Side-chain swaps in a minibinder against peptidoglycan-associated lipoprotein

The target, bacterial peptidoglycan-associated lipoprotein: MQGYLQNEIGDRVYFETNKHNINSAAAFILESQANWLNSTPGFQIIIEGHCDERGTREYNLALGERRANSVKEFLVSLGVDSGRITTISYGKERPAADGSTSESWAENRRSVTVVGSE

The starting design, a 74-residue minibinder: LYEIMRFLYRKVKRANPEGLKELLKMVNEMMKEARKFIEENEKSSDPEIKKMVEDAKTLLHFLYQLRHIIRSKQ

Folding the sequences together gives this model.
Amino acid sequence: MQGYLQNEIGDRVYFETNKHNINSAAAFILESQANWLNSTPGFQIIIEGHCDERGTREYNLALGERRANSVKEFLVSLGVDSGRITTISYGKERPAADGSTSESWAENRRSVTVVGSE
Amino acid sequence: LYEIMRFLYRKVKRANPEGLKELLKMVNEMMKEARKFIEENEKSSDPEIKKMVEDAKTLLHFLYQLRHIIRSKQ
């Protein structure tokens, strides 16, 4: 299931600096995720929120939570049962790209959808 | 813009390994062009250019998503 999400749908969406709103690129991917989730009941997902390295850990923990919640709310608005969704924030503690470049920061400002074990 | 995103998404889903390699090259070039356009035009006060900058930013975010999908399939 995680492989299909990653390879055929897209498991992650991206954000502008200091923002947690769902832009139209994110909405495009999340609509596909919602369609798949609604057609495939009976498993849980975890929505991870992530940030780039700038700012304090506490600030980024909160921003990551807002990003994860924005994704959750968007999926729920498309019919996904809220009971299937758990949010978690990693703040800046789990970068996807290392380095202090604008490119690395853009890759790190993200939310990742993870299929739960059950 | 939505038409372009849908076209590229479909191409990535249907591509064989050689096609993915070519799509990755094209996506990287498109990202470079989008970044350059944004950098050169972000401060414009012309409403039409401001809208083009916003479209380029949206496309850039989509290209990050698409590049990640391509890399996952490789």

The site on the target includes helical residues Q6 to I9, a loop at G10 and D11, a strand from R12 to F15, and further helices bearing A25, F28, I29, A106 and E107. The binder meets it mainly with its first and third helices. All structures and binding effects here are predicted by computation, and none is an experimental result. Each step is compared with the working design, the best sequence up to that point.

The binder's K73, at the end of helix 3, rests against the target's N7, hydrogen bonds to its backbone and forms a salt bridge with target E8. What does K73I do? It is predicted to diminish binding sharply, and no reliable bound arrangement emerges. Isoleucine has neither a charge nor a side-chain hydrogen bond donor, so it probably makes a poor partner for this polar patch.

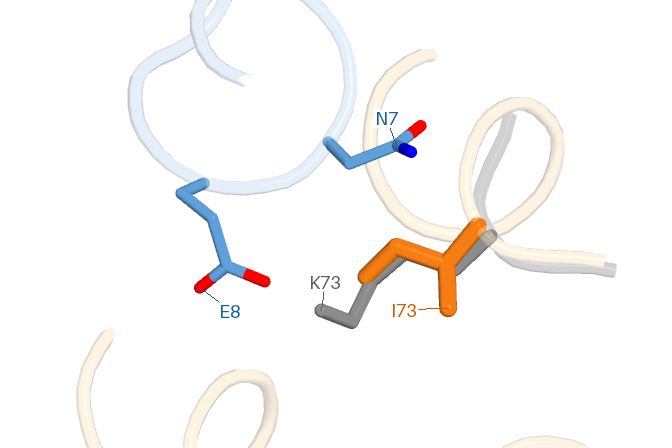
K73I beside target N7 and E8, with the old side chain in gray, the new one in orange and target residues in blue. These views use one predicted model apiece and draw its polar contacts as dashes; a bond that most other predictions lack is treated as absent in the text.

In helix 1, the binder's R6 lies against the ring of target F28. How does R6P fare? Predicted affinity decreases greatly, and the binder finds no settled position. Proline lacks the backbone NH that a helix uses for hydrogen bonding, so the swap may distort helix 1 as well as remove a contact.

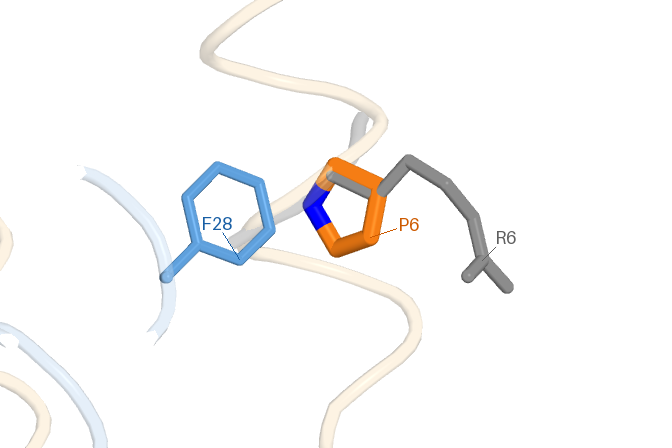
R6P next to target F28.

The binder's Y2 also touches target F28, while its Y64 sits against target Y14, A106 and E107. What follows from Y2R/Y64R? The pair is predicted to diminish binding, leaving the new contacts uncertain. Flexible, charged arginines may be poor substitutes for flat rings, though this step cannot assign the loss to either swap.

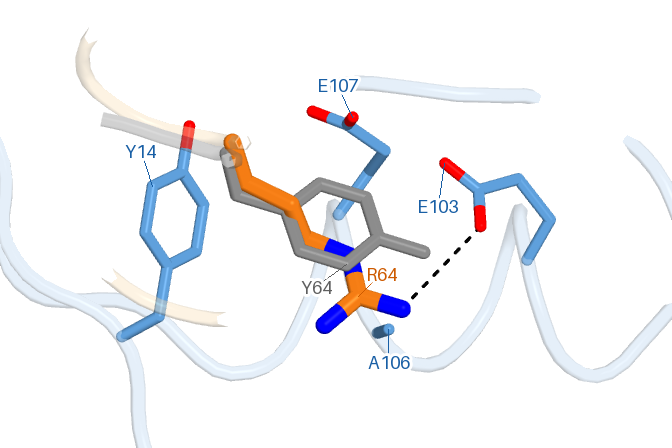
Y64R among target Y14, E103, A106 and E107.

R35, in the binder's helix 2, only grazes target E103, whereas its H68 hydrogen bonds to target D11 and R12 and leans on the latter. What if they trade side chains, as R35H/H68R? Predicted affinity decreases steeply, with no clear docking. A long cation beside the target's own R12 is a plausible cause, but the two swaps are not separated here.

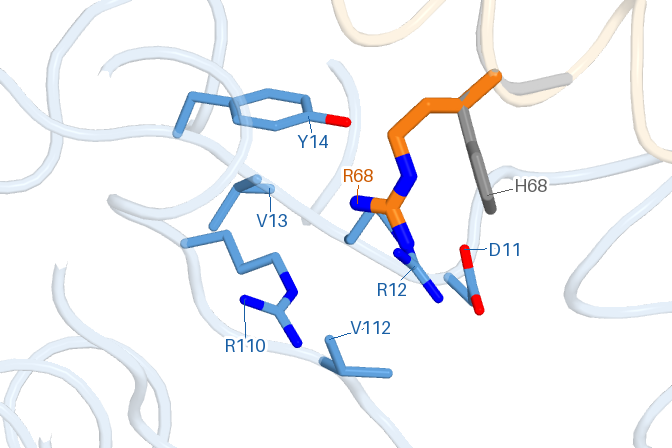
H68R with target D11, R12, V13, Y14, R110 and V112.

The binder's F62 is another neighbor of target F28. How does F62W/H68N do, changing it together with the histidine that bonds to target D11 and R12? This step is predicted to diminish binding heavily, and the complex is too uncertain to read. Tryptophan may be too bulky, asparagine may not reach the histidine's partners, or both.

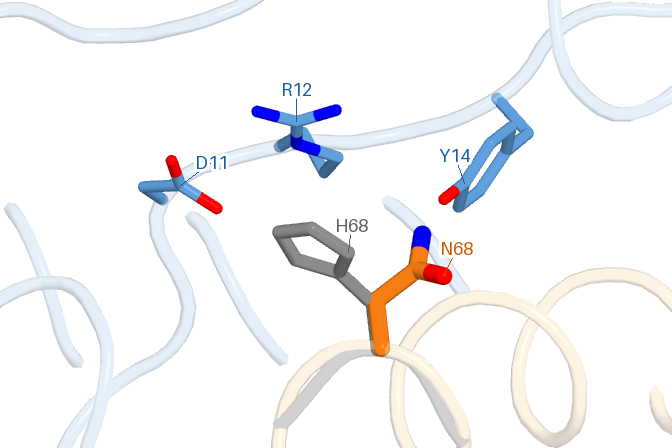
H68N near target D11, R12 and Y14.

E3, in the binder's helix 1, has no lasting contact with the target. What comes of E3F? Predicted affinity increases greatly, and the swap enters the working design. The phenylalanine makes no steady target contact either, although binder R35 now rests against target E103. The contacts do not explain so large a gain. Perhaps the new residue helps the binder's own helices sit in a suitable arrangement.

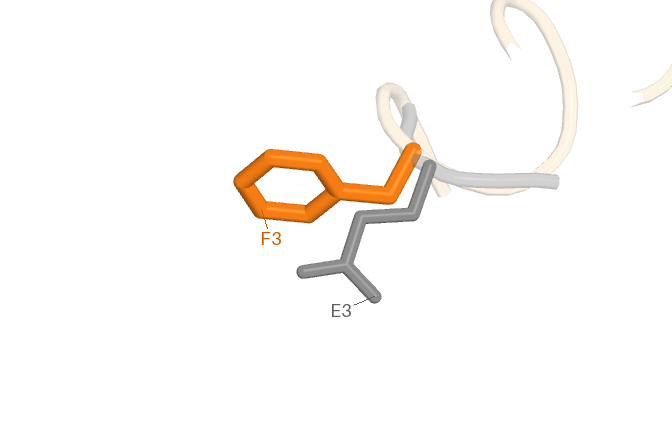
E3F on the binder, with no target residue close enough to draw.

The binder's K73 still touches target N7, bonds to its backbone and pairs with target E8. What is the effect of K73R? Predicted affinity is about the same, and the working design keeps lysine. Arginine lies against N7 without the salt bridge or hydrogen bond, while binder S72 gains hydrogen bonds to target N7 and the backbone of target Q6. Those bonds may compensate, and a positive charge near E8 may be useful even without direct pairing.

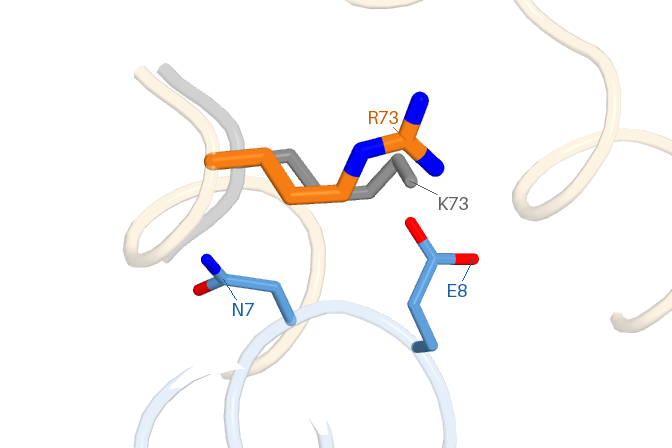
K73R alongside target N7 and E8.

In helix 3, the binder's Q65 nestles against target V13, Y14 and I29 and hydrogen bonds to the backbone of target A25, and its I69 covers target G10. Where does Q65R/I69T lead? It leads to a large decrease in predicted affinity, with no dependable placement of the binder. Arginine could crowd the glutamine's niche, and threonine offers less nonpolar surface than isoleucine. Either or both could be responsible.

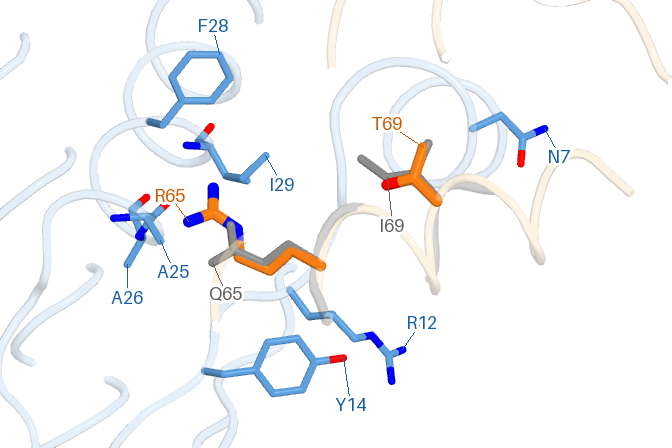
Q65R/I69T amid target N7, R12, Y14, A25, A26, F28 and I29.

What happens when K73E reverses the charge of the binder lysine that engages target N7 and E8? The swap is predicted to diminish binding severely, and no convincing complex forms. Glutamate would face another acid in E8, so repulsion is a likely contributor. That fits the tolerance for arginine at the same position.

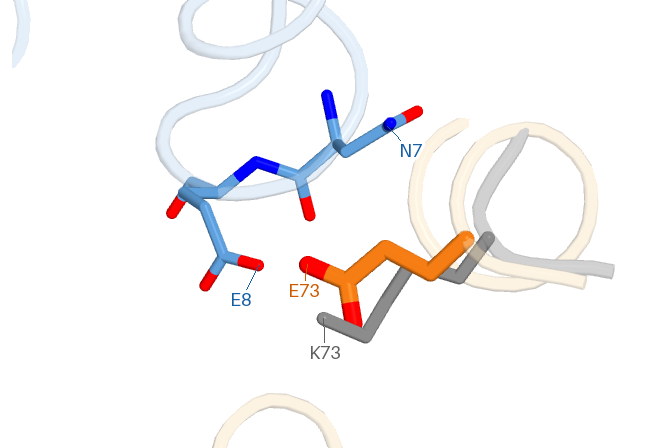
K73E facing target N7 and E8.

In the working design, the binder's R35 lies against target E103. What does R35H do alone? Predicted affinity hardly moves, and the swap is not kept. Histidine has no steady hold on the target, while binder Q65 picks up a contact with target A25. The E103 contact thus seems dispensable, which points to H68R as the likelier cause of the loss with R35H/H68R, although that pair came before E3F.

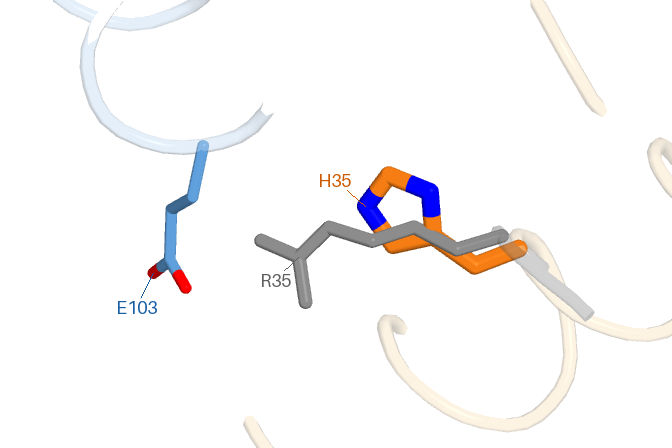
R35H near target E103.

The binder's H68 now leans on target R12 and hydrogen bonds to it. How does H68N fare by itself? Predicted affinity decreases drastically, and the binder has no well-defined seat. Asparagine can also make hydrogen bonds, so polarity alone seems insufficient, and the ring's shape and reach probably matter. This swap could account for the F62W/H68N result, leaving the effect of tryptophan unknown.

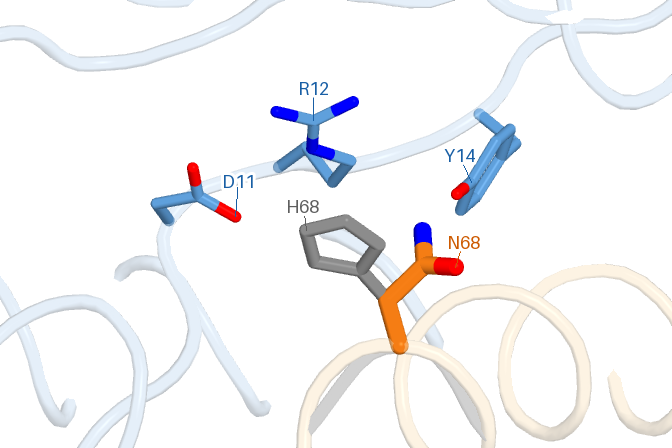
H68N beside target D11, R12 and Y14.

Neither K11 in the binder's helix 1 nor L59 in its helix 3 touches the target consistently. What results from K11A/L59F? The pair is predicted to boost binding, and both swaps join E3F in the working design. Neither new residue makes a steady target contact, so the interface offers no explanation. Alanine favors helices and phenylalanine might fill space within the binder, but their contributions cannot be told apart.

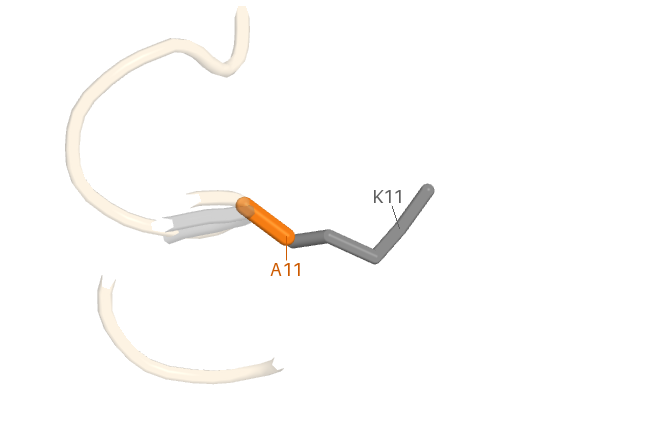
K11A on the binder, with no target residue within drawing range.

At this point the binder's K73 touches target N7 and keeps its salt bridge to target E8. What about the polar but neutral K73N? Predicted affinity decreases. Asparagine rests against N7 and hydrogen bonds to its backbone, but the salt bridge is gone. A hydrogen bond apparently does not make up for the positive charge that lysine and arginine share.

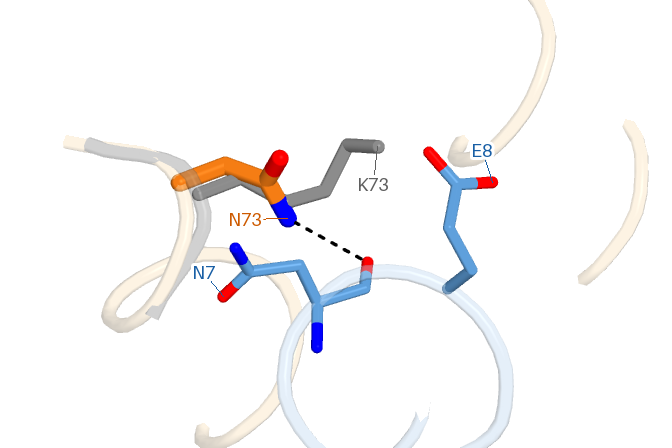
K73N with target N7 and E8.

The binder's I69 lies over G10 in the target's loop. How does the site respond to I69Y? The swap is predicted to diminish binding greatly, and the tyrosine's contacts cannot be assigned. Glycine has no side chain, so whatever covers it comes close to the target's backbone. A large, rigid ring probably lacks room there.

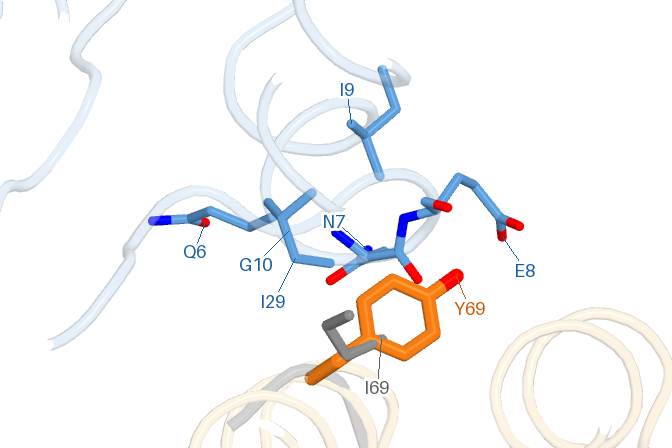
I69Y among target Q6, N7, E8, I9, G10 and I29.

And what if I69M puts a flexible side chain in place of that same isoleucine over target G10? Predicted affinity decreases, though less than with tyrosine. Methionine touches target E8 and I9 as well as G10, but binder S72 loses its contact with target Q6. The longer chain may nudge the end of helix 3 away. Touching more residues need not mean fitting better.

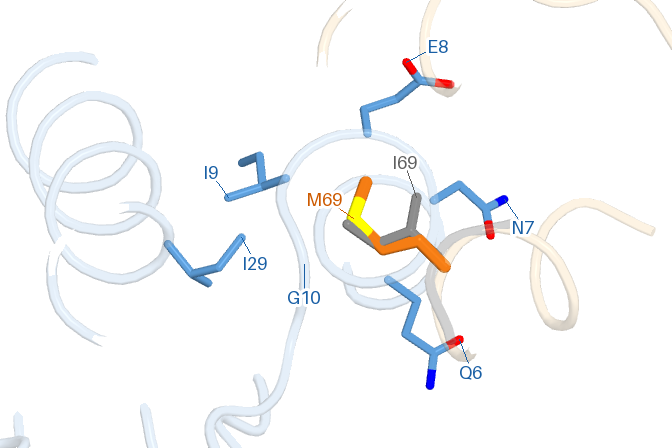
I69M with target Q6, N7, E8, I9, G10 and I29.

The binder's M5 sits against target A25 and F28, and its K73 against target N7 and E8. What does M5F/K73L bring? Predicted affinity decreases by a wide margin, without a trustworthy bound structure. Leucine removes the charge just as isoleucine does, which could be enough to explain the loss. Whether phenylalanine fits at binder position 5 remains open.

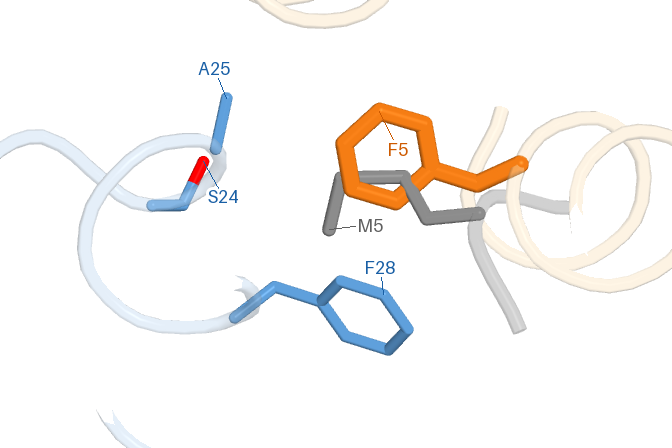
M5F next to target S24, A25 and F28.

M52, in the binder's helix 3, makes no sustained contact with the target. How does M52K turn out? It is predicted to boost binding and is carried into the working design. Lysine forms no steady target contact either, so the cause is not visible at the interface. A charged side chain may suit this part of the binder's surface, or complement the target's acidic residues from a distance.

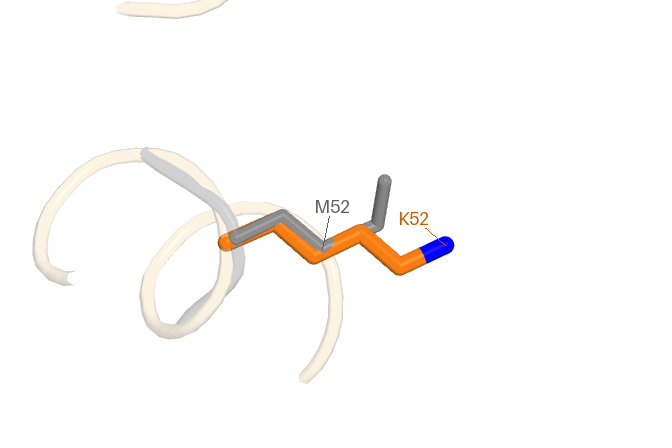
M52K on the binder, with no target residue near enough to show.

The binder's Y2 rests on target F28. What does Y2E change? Predicted affinity stays essentially level, and the working design retains tyrosine. Glutamate gives up the F28 contact, perhaps at little cost because binder M5, R6, Y9 and F62 also surround that ring. This casts suspicion on Y64R in the Y2R/Y64R step, though arginine at position 2 need not behave like glutamate.

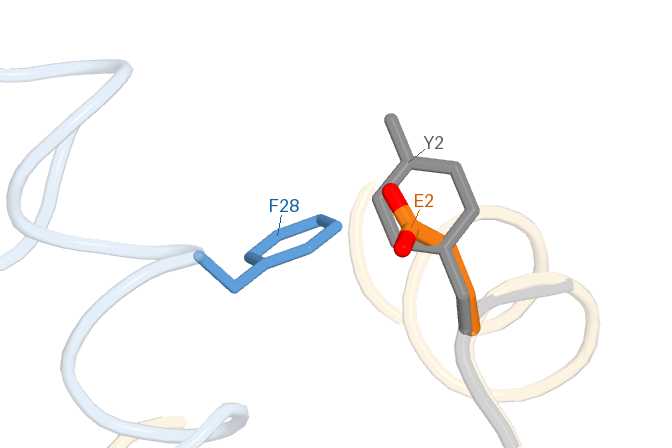
Y2E beside target F28.

The best design overall carries E3F/K11A/M52K/L59F, with a predicted affinity far above that of the start: LYFIMRFLYRAVKRANPEGLKELLKMVNEMMKEARKFIEENEKSSDPEIKKKVEDAKTFLHFLYQLRHIIRSKQ

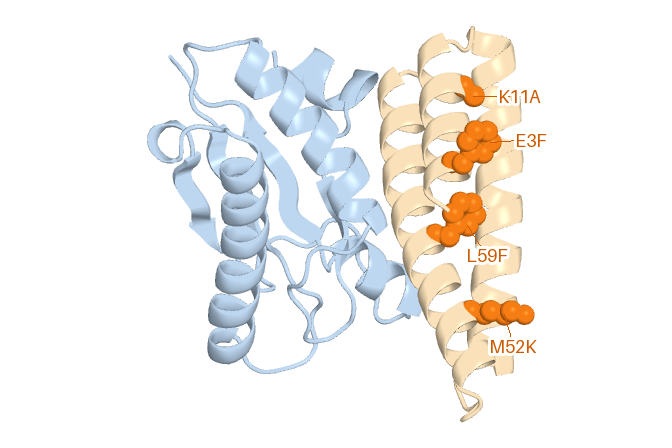
The whole final complex, with the target in pale blue, the binder in pale orange and side chains that differ from the start as orange spheres.

For this target, the predictions favor a binder whose helix 3 closely matches the stretch from target N7 to R12. They prefer histidine at binder position 68 against target R12, a compact nonpolar isoleucine at 69 over target G10, and a positive lysine or arginine at 73 near target N7 and E8.

The rest of the modelled interface is less directly tested. Binder M5, R6, Y9 and F62 supply nonpolar surface around target F28, and binder Y64 lays a ring against target Y14. Binder H61 hydrogen bonds to target E16, N23 and the Y14 backbone, binder Q65 bonds to the backbone of target A25, and binder R67 pairs with target E107. Binder positions 2 and 35 each tolerate a swap that loses their contact, although R35 forms a salt bridge with target E103 in the final complex.

In the binder, the predictions disfavor proline at 6, asparagine at 68, longer or bulkier residues at 69, and neutral or acidic ones at 73. Paired swaps also suggest caution with arginine at 64, 65 and 68. Every predicted gain comes from positions with no steady target contact, so the favored approach is to preserve the central contacts and vary the helices that support them.